# Nanobody variants against the chaperone IbpA

The target is the HSP20 family molecular chaperone IbpA from Candidatus Competibacteraceae.

Target sequence: MGKNMWVDAGGAGFGPANFAEGAIKPQVDIINADGALIVQVELPGVSEQDIRLSVHQGVLTVAGDKHPHNREEWKREYYVAERAFGAFRRSINLPAGLDEDNAEADFADGVLTVRFPRIGIETLPGKPIPIRPR

Starting nanobody, numbered sequentially along the chain: QVQLVESGGGSVQAGGSLRLSCAASGSTFGIEIMGWYRQAPGKQRELVAAIEGDGPLKYADFVKGRFTISRDNAKNTVYLQMNSLKPEDTAVYYCKAEKLLRSRVRLLREYWGQGTQVTVSS

Here is the predicted structure of the unmutated complex.
Amino acid sequence: MGKNMWVDAGGAGFGPANFAEGAIKPQVDIINADGALIVQVELPGVSEQDIRLSVHQGVLTVAGDKHPHNREEWKREYYVAERAFGAFRRSINLPAGLDEDNAEADFADGVLTVRFPRIGIETLPGKPIPIRPR
Amino acid sequence: QVQLVESGGGSVQAGGSLRLSCAASGSTFGIEIMGWYRQAPGKQRELVAAIEGDGPLKYADFVKGRFTISRDNAKNTVYLQMNSLKPEDTAVYYCKAEKLLRSRVRLLREYWGQGTQVTVSS
């Protein structure tokens, strides 16, 4: 096996830690706005196709891989190597009352935005309309 | 809402065969991936096999060619043909479906069945 330039970059703990599982810890905001819950996840340098996004019973899971974009990355010599690469996974607990079947996600400028509408009240003729406090 | 119902579990002797079925119902449009997981007592749930579209996506290493995942023409039922069963295969087998929501970024909603028991006697 040839020398892995990721392991050799800097030699001072930057390289190996940058490729270890859990090296990427996406930062998250959870926002209550406009009758919806909005989750924003920072994923700088991640390609949209490498994001695996799922929701199950009030848990949003953001997983994927952040790759170096240069196919000859193993040939580079680094003076400083602080960027993290590799697998990421973040599970986010969501409050009750969200319409998970109609969630929408958008990715722009390195930020993943997931919008969960609140469960709307669909009424049949003659049925009471429940009121849900915020 | 998607509901998954597993069937086909039971008891067999080692070397025997079983065929598990999982039928999806409800709002099934957009189900892309279906699969089987298993959980033995005291162990974590583990992937057995998954299928995307008409072709197998992945088999766990312990399957070693003994199990075959398939999907019927309606795409709402997935099967697991289990041959050459061993006592180590004893577990509750769960069906999972991943439904693609209408979203600009790919977003999957996961659904799970209640499980079906498979018991293999030595």
């Amino acid at each position: 096996m040839g020398k892995n330039m990721w392991v050799d970059a800097g030699g001072a703990g930057f390289g190996p830690a940058n490729f270890a599982e859990g090296a990427i810890k996406p930062q998250v905001d959870i926002i209550n706005a406009d009758g919806a819950l909005i989750v924003q996840v920072e994923l700088p340098g991640v390609s949209e196709q490498d994001i695996r996004l799922s929701v199950h019973q009030g848990v949003l899971t953001v997983a994927g891989d952040k790759h170096p974009h240069n196919r000859e990355e193993w040939k580079r010599e680094y003076y400083v190597a602080e960027r993290a690469f590799g697998a990421f996974r973040r599970s986010i607990n969501l409050p009750a009352g969200l319409d998970e079947d109609n969630a929408e996600a958008d990715f722009a400028d390195g930020v993943l935005t997931v919008r969960f509408p609140r469960i709307g009240i669909e009424t049949l003729p003659g049925k009471p309309i429940p009121i849900r406090p915020r | 809402q998607v509901q998954l119902v597993e069937s086909g579990g039971g008891s067999v002797q080692a070397g025997g065969s079983l065929r598990l079925s999982c039928a999806a119902s409800g709002s099934t449009f957009g189900i892309e991936i279906m699969g089987w997981y298993r959980q033995a007592p005291g162990k974590q749930r583990e992937l057995v096999a998954a299928i995307e579209g008409d072709g197998p996506l992945k088999y766990a290493d312990f399957v070693k060619g003994r199990f075959t995942i398939s999907r019927d023409n309606a795409k709402n039922t997935v099967y697991l043909q289990m041959n050459s069963l061993k006592p180590e295969d004893t577990a509750v087998y769960y069906c999972k479906a991943e439904k693609l929501l209408r979203s600009r970024v790919r977003l999957l909603r996961e659904y799970w069945g209640q499980g079906t028991q498979v018991t293999v006697s030595s």

All structures and binding outcomes here are computed, and none is measured.

## 1. R102->Q and E110->H

Our model suggests that R102->Q with E110->H, both in CDR3, enhances recognition of the target. Position 102 only grazes target A103 and E104 with either residue. H110 keeps the backbone hydrogen bonds to target V55 and H56 and the packing on H56, and adds packing on S54. Nearby, binder R104 gains a salt bridge to target E48. Neither swap can be credited alone, and both carry forward.

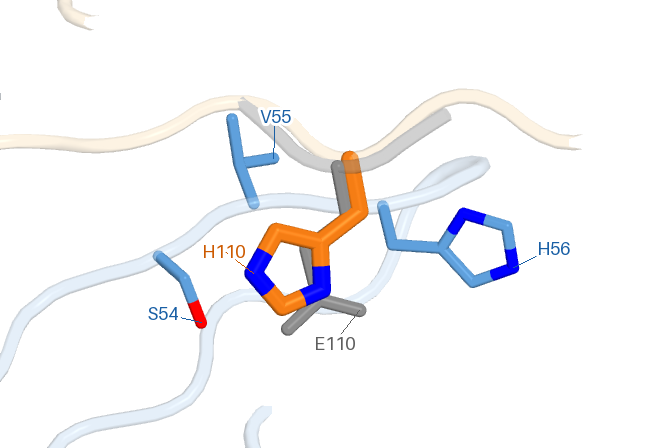
E110->H beside target S54, V55 and H56, with the old side chain gray, the new one orange and target residues blue. Throughout, dashed lines are the polar contacts of just the one model drawn; the description keeps to bonds found in a majority of the models.

## 2. R109->K

Entry note: the R109->K variant is predicted to bind about as tightly as the best design so far. Like arginine, lysine at this CDR3 position packs on target V55 and forms salt bridges with the loop residues E100 and D101. A long, positive side chain of either kind seems to serve. R109 stays.

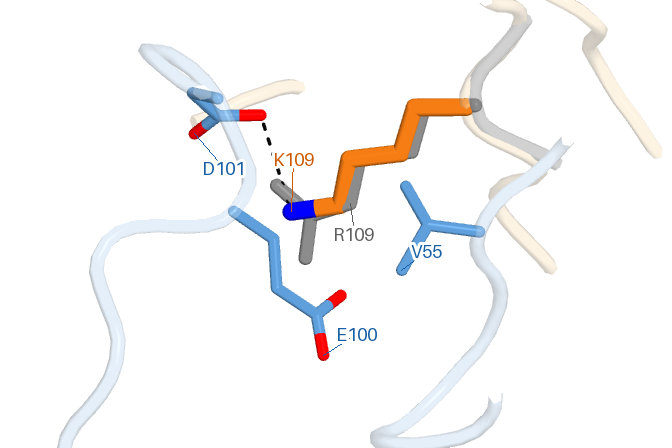
R109->K with target V55, E100 and D101.

## 3. K99->Y and L107->P

If you make K99->Y and L107->P in CDR3, predicted binding drops sharply. Binder K99 has only marginal contact with target D101, while L107 packs on target L53, S54 and A103. The variant has no reliable pose. Proline could distort the stretch of binder backbone that pairs with the target's strand, but the tyrosine may also contribute. Both swaps are dropped.

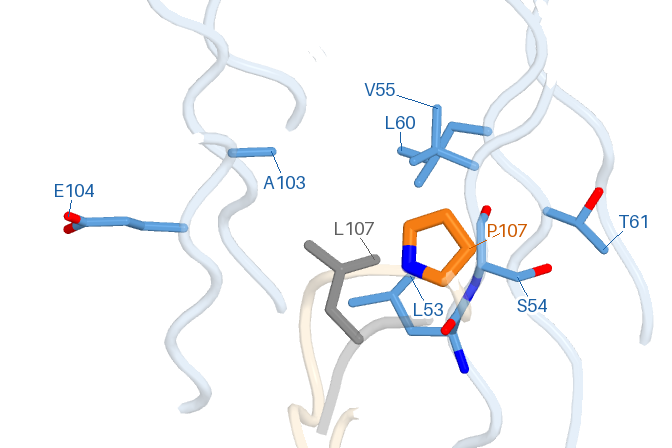
L107->P overlaid on the earlier pose, near target L53, S54, V55 and A103.

## 4. S103->E and V105->I

Scoring S103->E with V105->I, again in CDR3, suggests poorer binding. Binder S103 hydrogen-bonds to the backbone of target A105, whereas glutamate finds no stable partner. Isoleucine keeps valine's packing on target E48, A105, D106 and F107 and adds L53, but loses the backbone hydrogen bond to A105. The extra packing may not repay the lost bonds. Neither swap is kept.

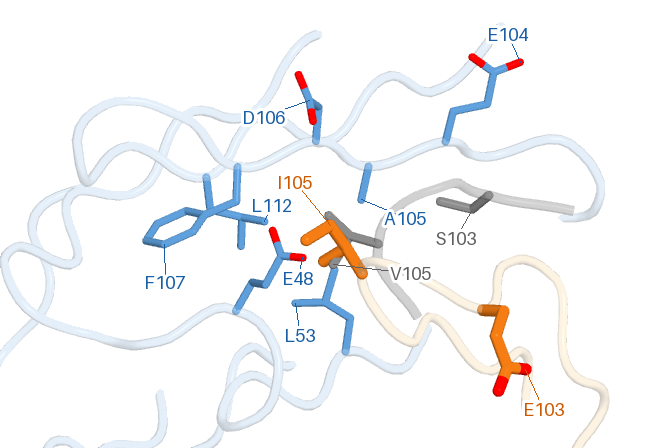
V105->I and S103->E among target E48, L53, A105, D106 and F107.

## 5. R109->E

Our model suggests that R109->E severely hinders recognition of the target. The swap puts a negative charge where arginine pairs with target E100 and D101, and no dependable pose emerges. Since lysine is tolerated, lost salt bridges and charge repulsion are the likely cause. R109 remains.

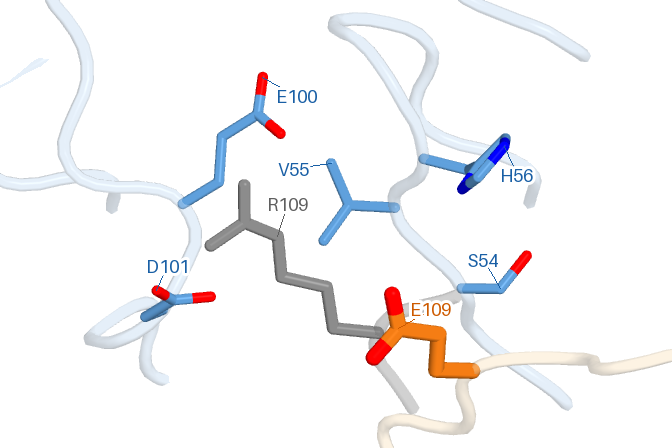
R109->E near target V55, E100 and D101.

## 6. R106->S and L108->K

Entry note: the R106->S, L108->K variant is predicted to bind far less tightly than the best design so far. Binder R106 just brushes target L53, and L108 forms backbone hydrogen bonds with L53 and V55. The model cannot place the variant with confidence. Serine and lysine can both make backbone bonds, so these contacts do not explain the loss. Both are discarded.

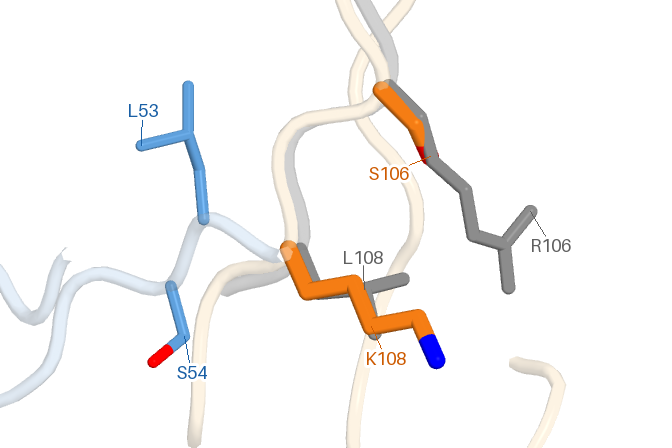
L108->K and R106->S beside target L53 and S54.

## 7. L107->G

If you make L107->G, expected binding falls steeply. Glycine removes the side chain that rests on target L53, S54 and A103 and makes CDR3 more flexible, leaving no trustworthy pose. This single swap suggests that binder position 107 is a hydrophobic anchor. Leucine is retained.

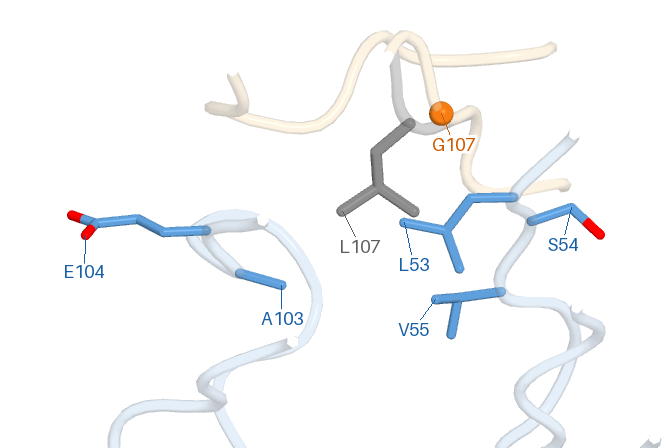
L107->G with target L53, S54, V55, A103 and E104.

## 8. R106->P and H110->E

Scoring R106->P with H110->E suggests much poorer binding. Proline, like arginine, only skims target L53. E110 still packs on target S54 and H56 and pairs with the V55 backbone, but loses the hydrogen bond to H56. Binder R104 also loses its salt bridge to target E48. These changes seem small for such a drop, and backbone strain from proline may add to them. Neither swap carries forward.

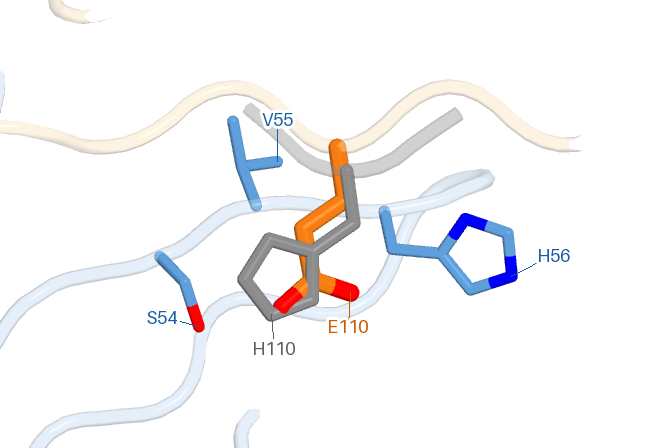
H110->E beside target S54, V55 and H56.

## 9. L101->F, R106->W and R109->Y

Our model suggests that L101->F, R106->W and R109->Y together greatly hinder recognition. Aromatic rings replace the binder's leucine on target D101, its arginine near L53 and its arginine paired with E100 and D101. No convincing pose results. Losing the positive charge at 109 is a plausible cause, though the three effects cannot be separated. All are dropped.

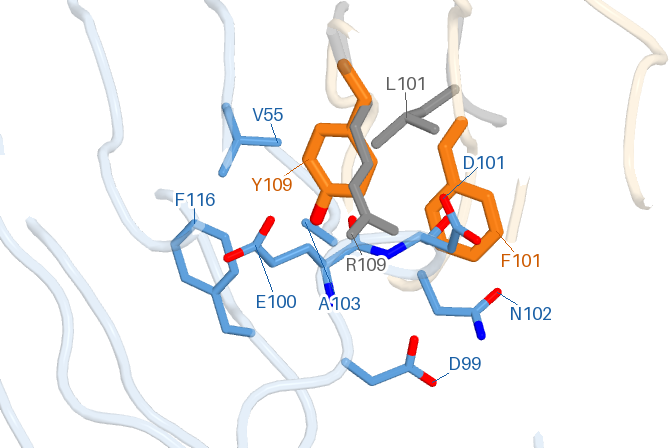
R109->Y and L101->F overlaid on the earlier pose, near target V55, E100 and D101.

## 10. R106->F and H110->Y

Entry note: the R106->F, H110->Y variant is predicted to bind much more weakly than the best design so far. Binder R106 makes little contact, while H110 lies against target S54 and H56. The variant's pose is too uncertain to show what either ring does. Every variant lacking R106 so far fares badly, but each includes another swap. This pair is set aside.

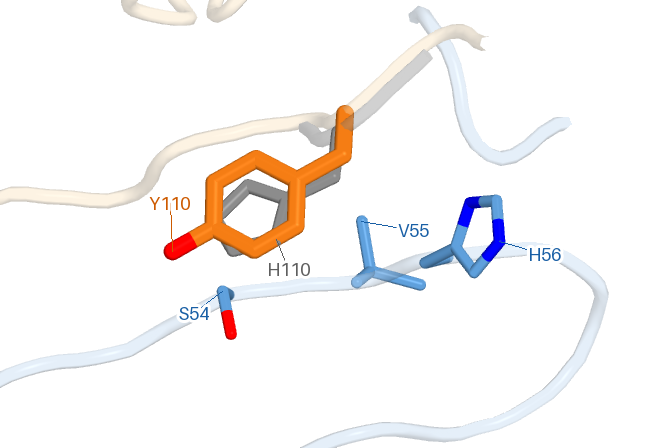
H110->Y with target S54, V55 and H56.

## 11. V105->F

If you make V105->F, predicted binding goes down sharply. Valine sits among target E48, A105, D106 and F107, with its backbone bonded to A105. Phenylalanine yields no reliable pose, probably because the ring is too large for this space. That would also fit the milder loss in the variant containing isoleucine. V105 stays.

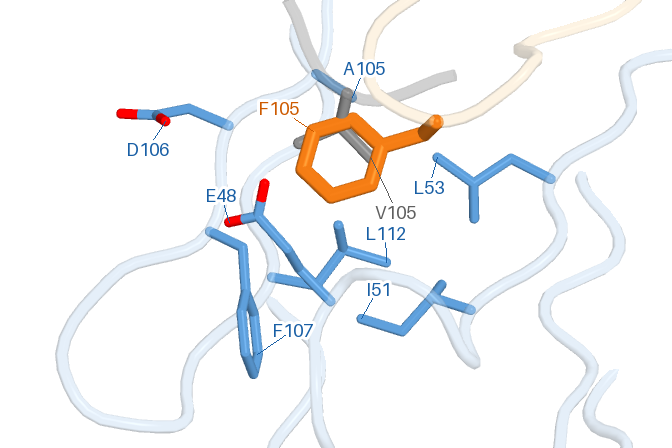
V105->F among target E48, I51, A105, D106, F107 and L112.

## 12. R106->P and L108->Y

Scoring R106->P with L108->Y suggests far poorer binding. Y108 keeps the backbone bonds to target L53 and V55 and adds packing on S54, while P106 hardly meets L53. Binder R109 loses some packing on target D101, too little to explain the result. The proline, shared with variant 8, is a suspect but is not tested alone. The pair is discarded.

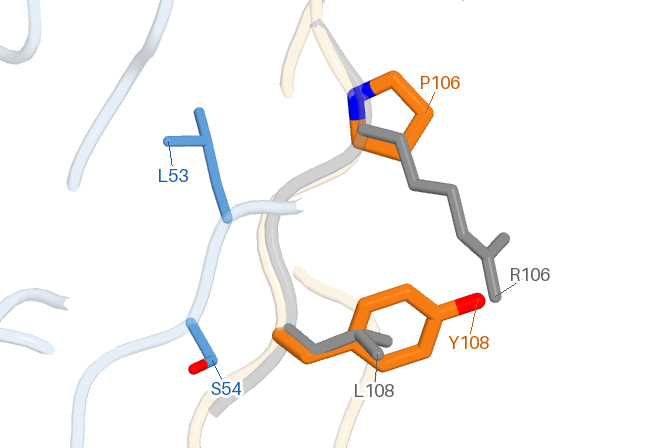
L108->Y and R106->P beside target L53 and S54.

## 13. L107->F

Our model suggests that L107->F enhances recognition of the target. Phenylalanine keeps leucine's contacts with target L53, S54 and A103 and reaches V55, L60, E104, V114 and F116. Binder V105 also regains packing on target L112. The ring appears to fill a largely hydrophobic groove between strands that leucine only partly occupies and glycine would leave empty. The swap carries forward.

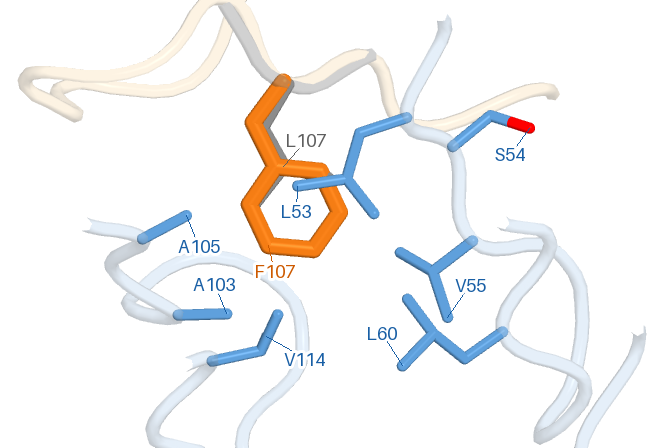
L107->F among target L53, S54, V55, L60, A103 and V114.

## 14. E98->Y, L108->Y and H110->Y

Entry note: the variant with E98->Y, L108->Y and H110->Y is predicted to bind more tightly than the best design so far. Binder E98 has no lasting contact, but Y98 hydrogen-bonds to the backbone of target W6 and packs on V7, both in a helix near the N-terminus. Y108 keeps its backbone bonds and adds packing on W6. Y110 makes the same contacts as histidine.

The pose shifts, bringing CDR1 residues E32 and I33 against target K3 and letting framework Y37 bond to the backbone of target V7. CDR3 gives up two hydrogen bonds to target A105 and a salt bridge to D106. The new N-terminal contacts probably outweigh these losses, though no single tyrosine can claim the gain. Y108 and Y110 fare badly in variants 12 and 10, where R106 is also replaced, so context matters. All three swaps carry forward.

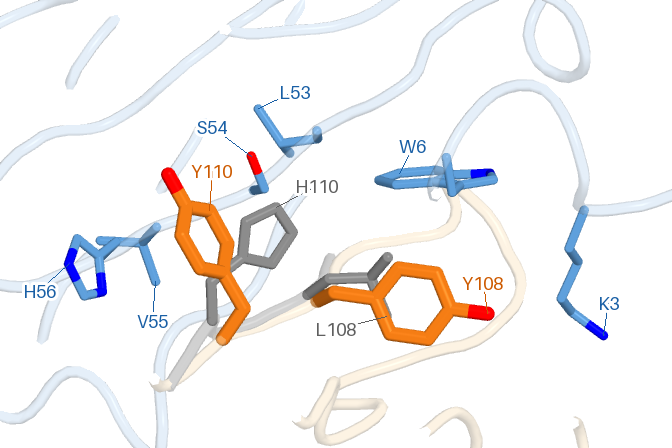
H110->Y and L108->Y near target K3, W6, S54 and H56, with the old binder overlaid on the new pose.

## 15. L101->D and R104->V

If you make L101->D and R104->V in CDR3, expected binding drops heavily. Binder L101 packs on target D101, and binder R104 on target E48. The swaps place a negative charge beside one acidic residue and remove a positive charge beside the other. Either could explain why no credible pose appears. Neither is kept.

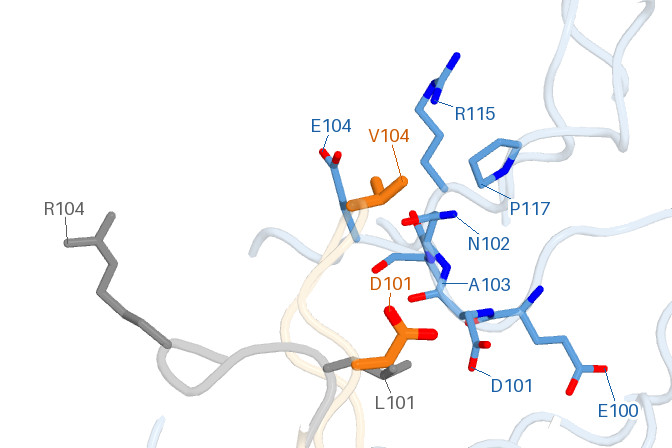
L101->D and R104->V overlaid on the earlier pose, near target E100, D101, A103 and E104.

## 16. Y108->F

Scoring Y108->F suggests poorer binding. Phenylalanine preserves the backbone bonds to target L53 and V55 but no longer packs on W6. Binder E32, I33 and E52 lose contact with target K3, while the earlier bonds to A105 and D106 return. Only a hydroxyl is removed, so it may help hold the arrangement that engages the target's N-terminus, although no specific bond to it is evident. Y108 stays.

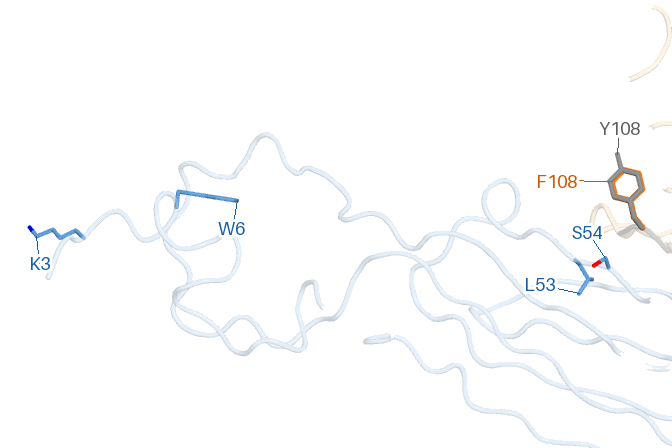
Y108->F near target K3, W6, L53 and S54.

## The resulting design

Variant 14 is the best overall, with a confidently modelled interface and predicted binding far better than the start. Its net swaps are E98->Y, R102->Q, L107->F, L108->Y and E110->Y.

Final sequence: QVQLVESGGGSVQAGGSLRLSCAASGSTFGIEIMGWYRQAPGKQRELVAAIEGDGPLKYADFVKGRFTISRDNAKNTVYLQMNSLKPEDTAVYYCKAYKLLQSRVRFYRYYWGQGTQVTVSS

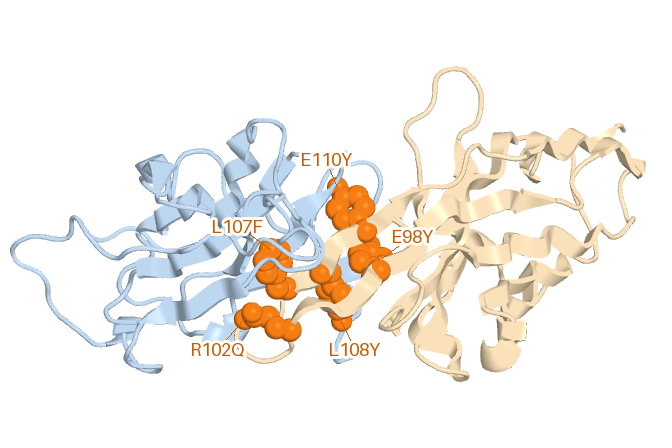
The whole final complex, with the target pale blue, the binder pale orange and side chains that differ from the start as orange spheres.

## What this target wants from a binder

The predictions favor a CDR3 whose backbone, at positions 108 and 110, pairs with the target strand from L53 to H56. Along it, they favor a compact valine at 105, a large hydrophobic phenylalanine at 107 to fill the groove, and arginine or lysine at 109 facing target E100 and D101.

They also favor engaging target K3, W6 and V7. Tyrosine is preferred to phenylalanine at binder position 108, while the tyrosines at 98 and 110 are supported only as part of a group. Binder E32 and E52 supply salt bridges to target K3.

The predictions argue against glycine at 107, phenylalanine at 105 and a negative charge at 109. On evidence from combined swaps only, they also discourage proline at 106 or 107, acidic residues at 101 or 103, and replacing R104 or R106, which in the final model packs on target K3 and W6.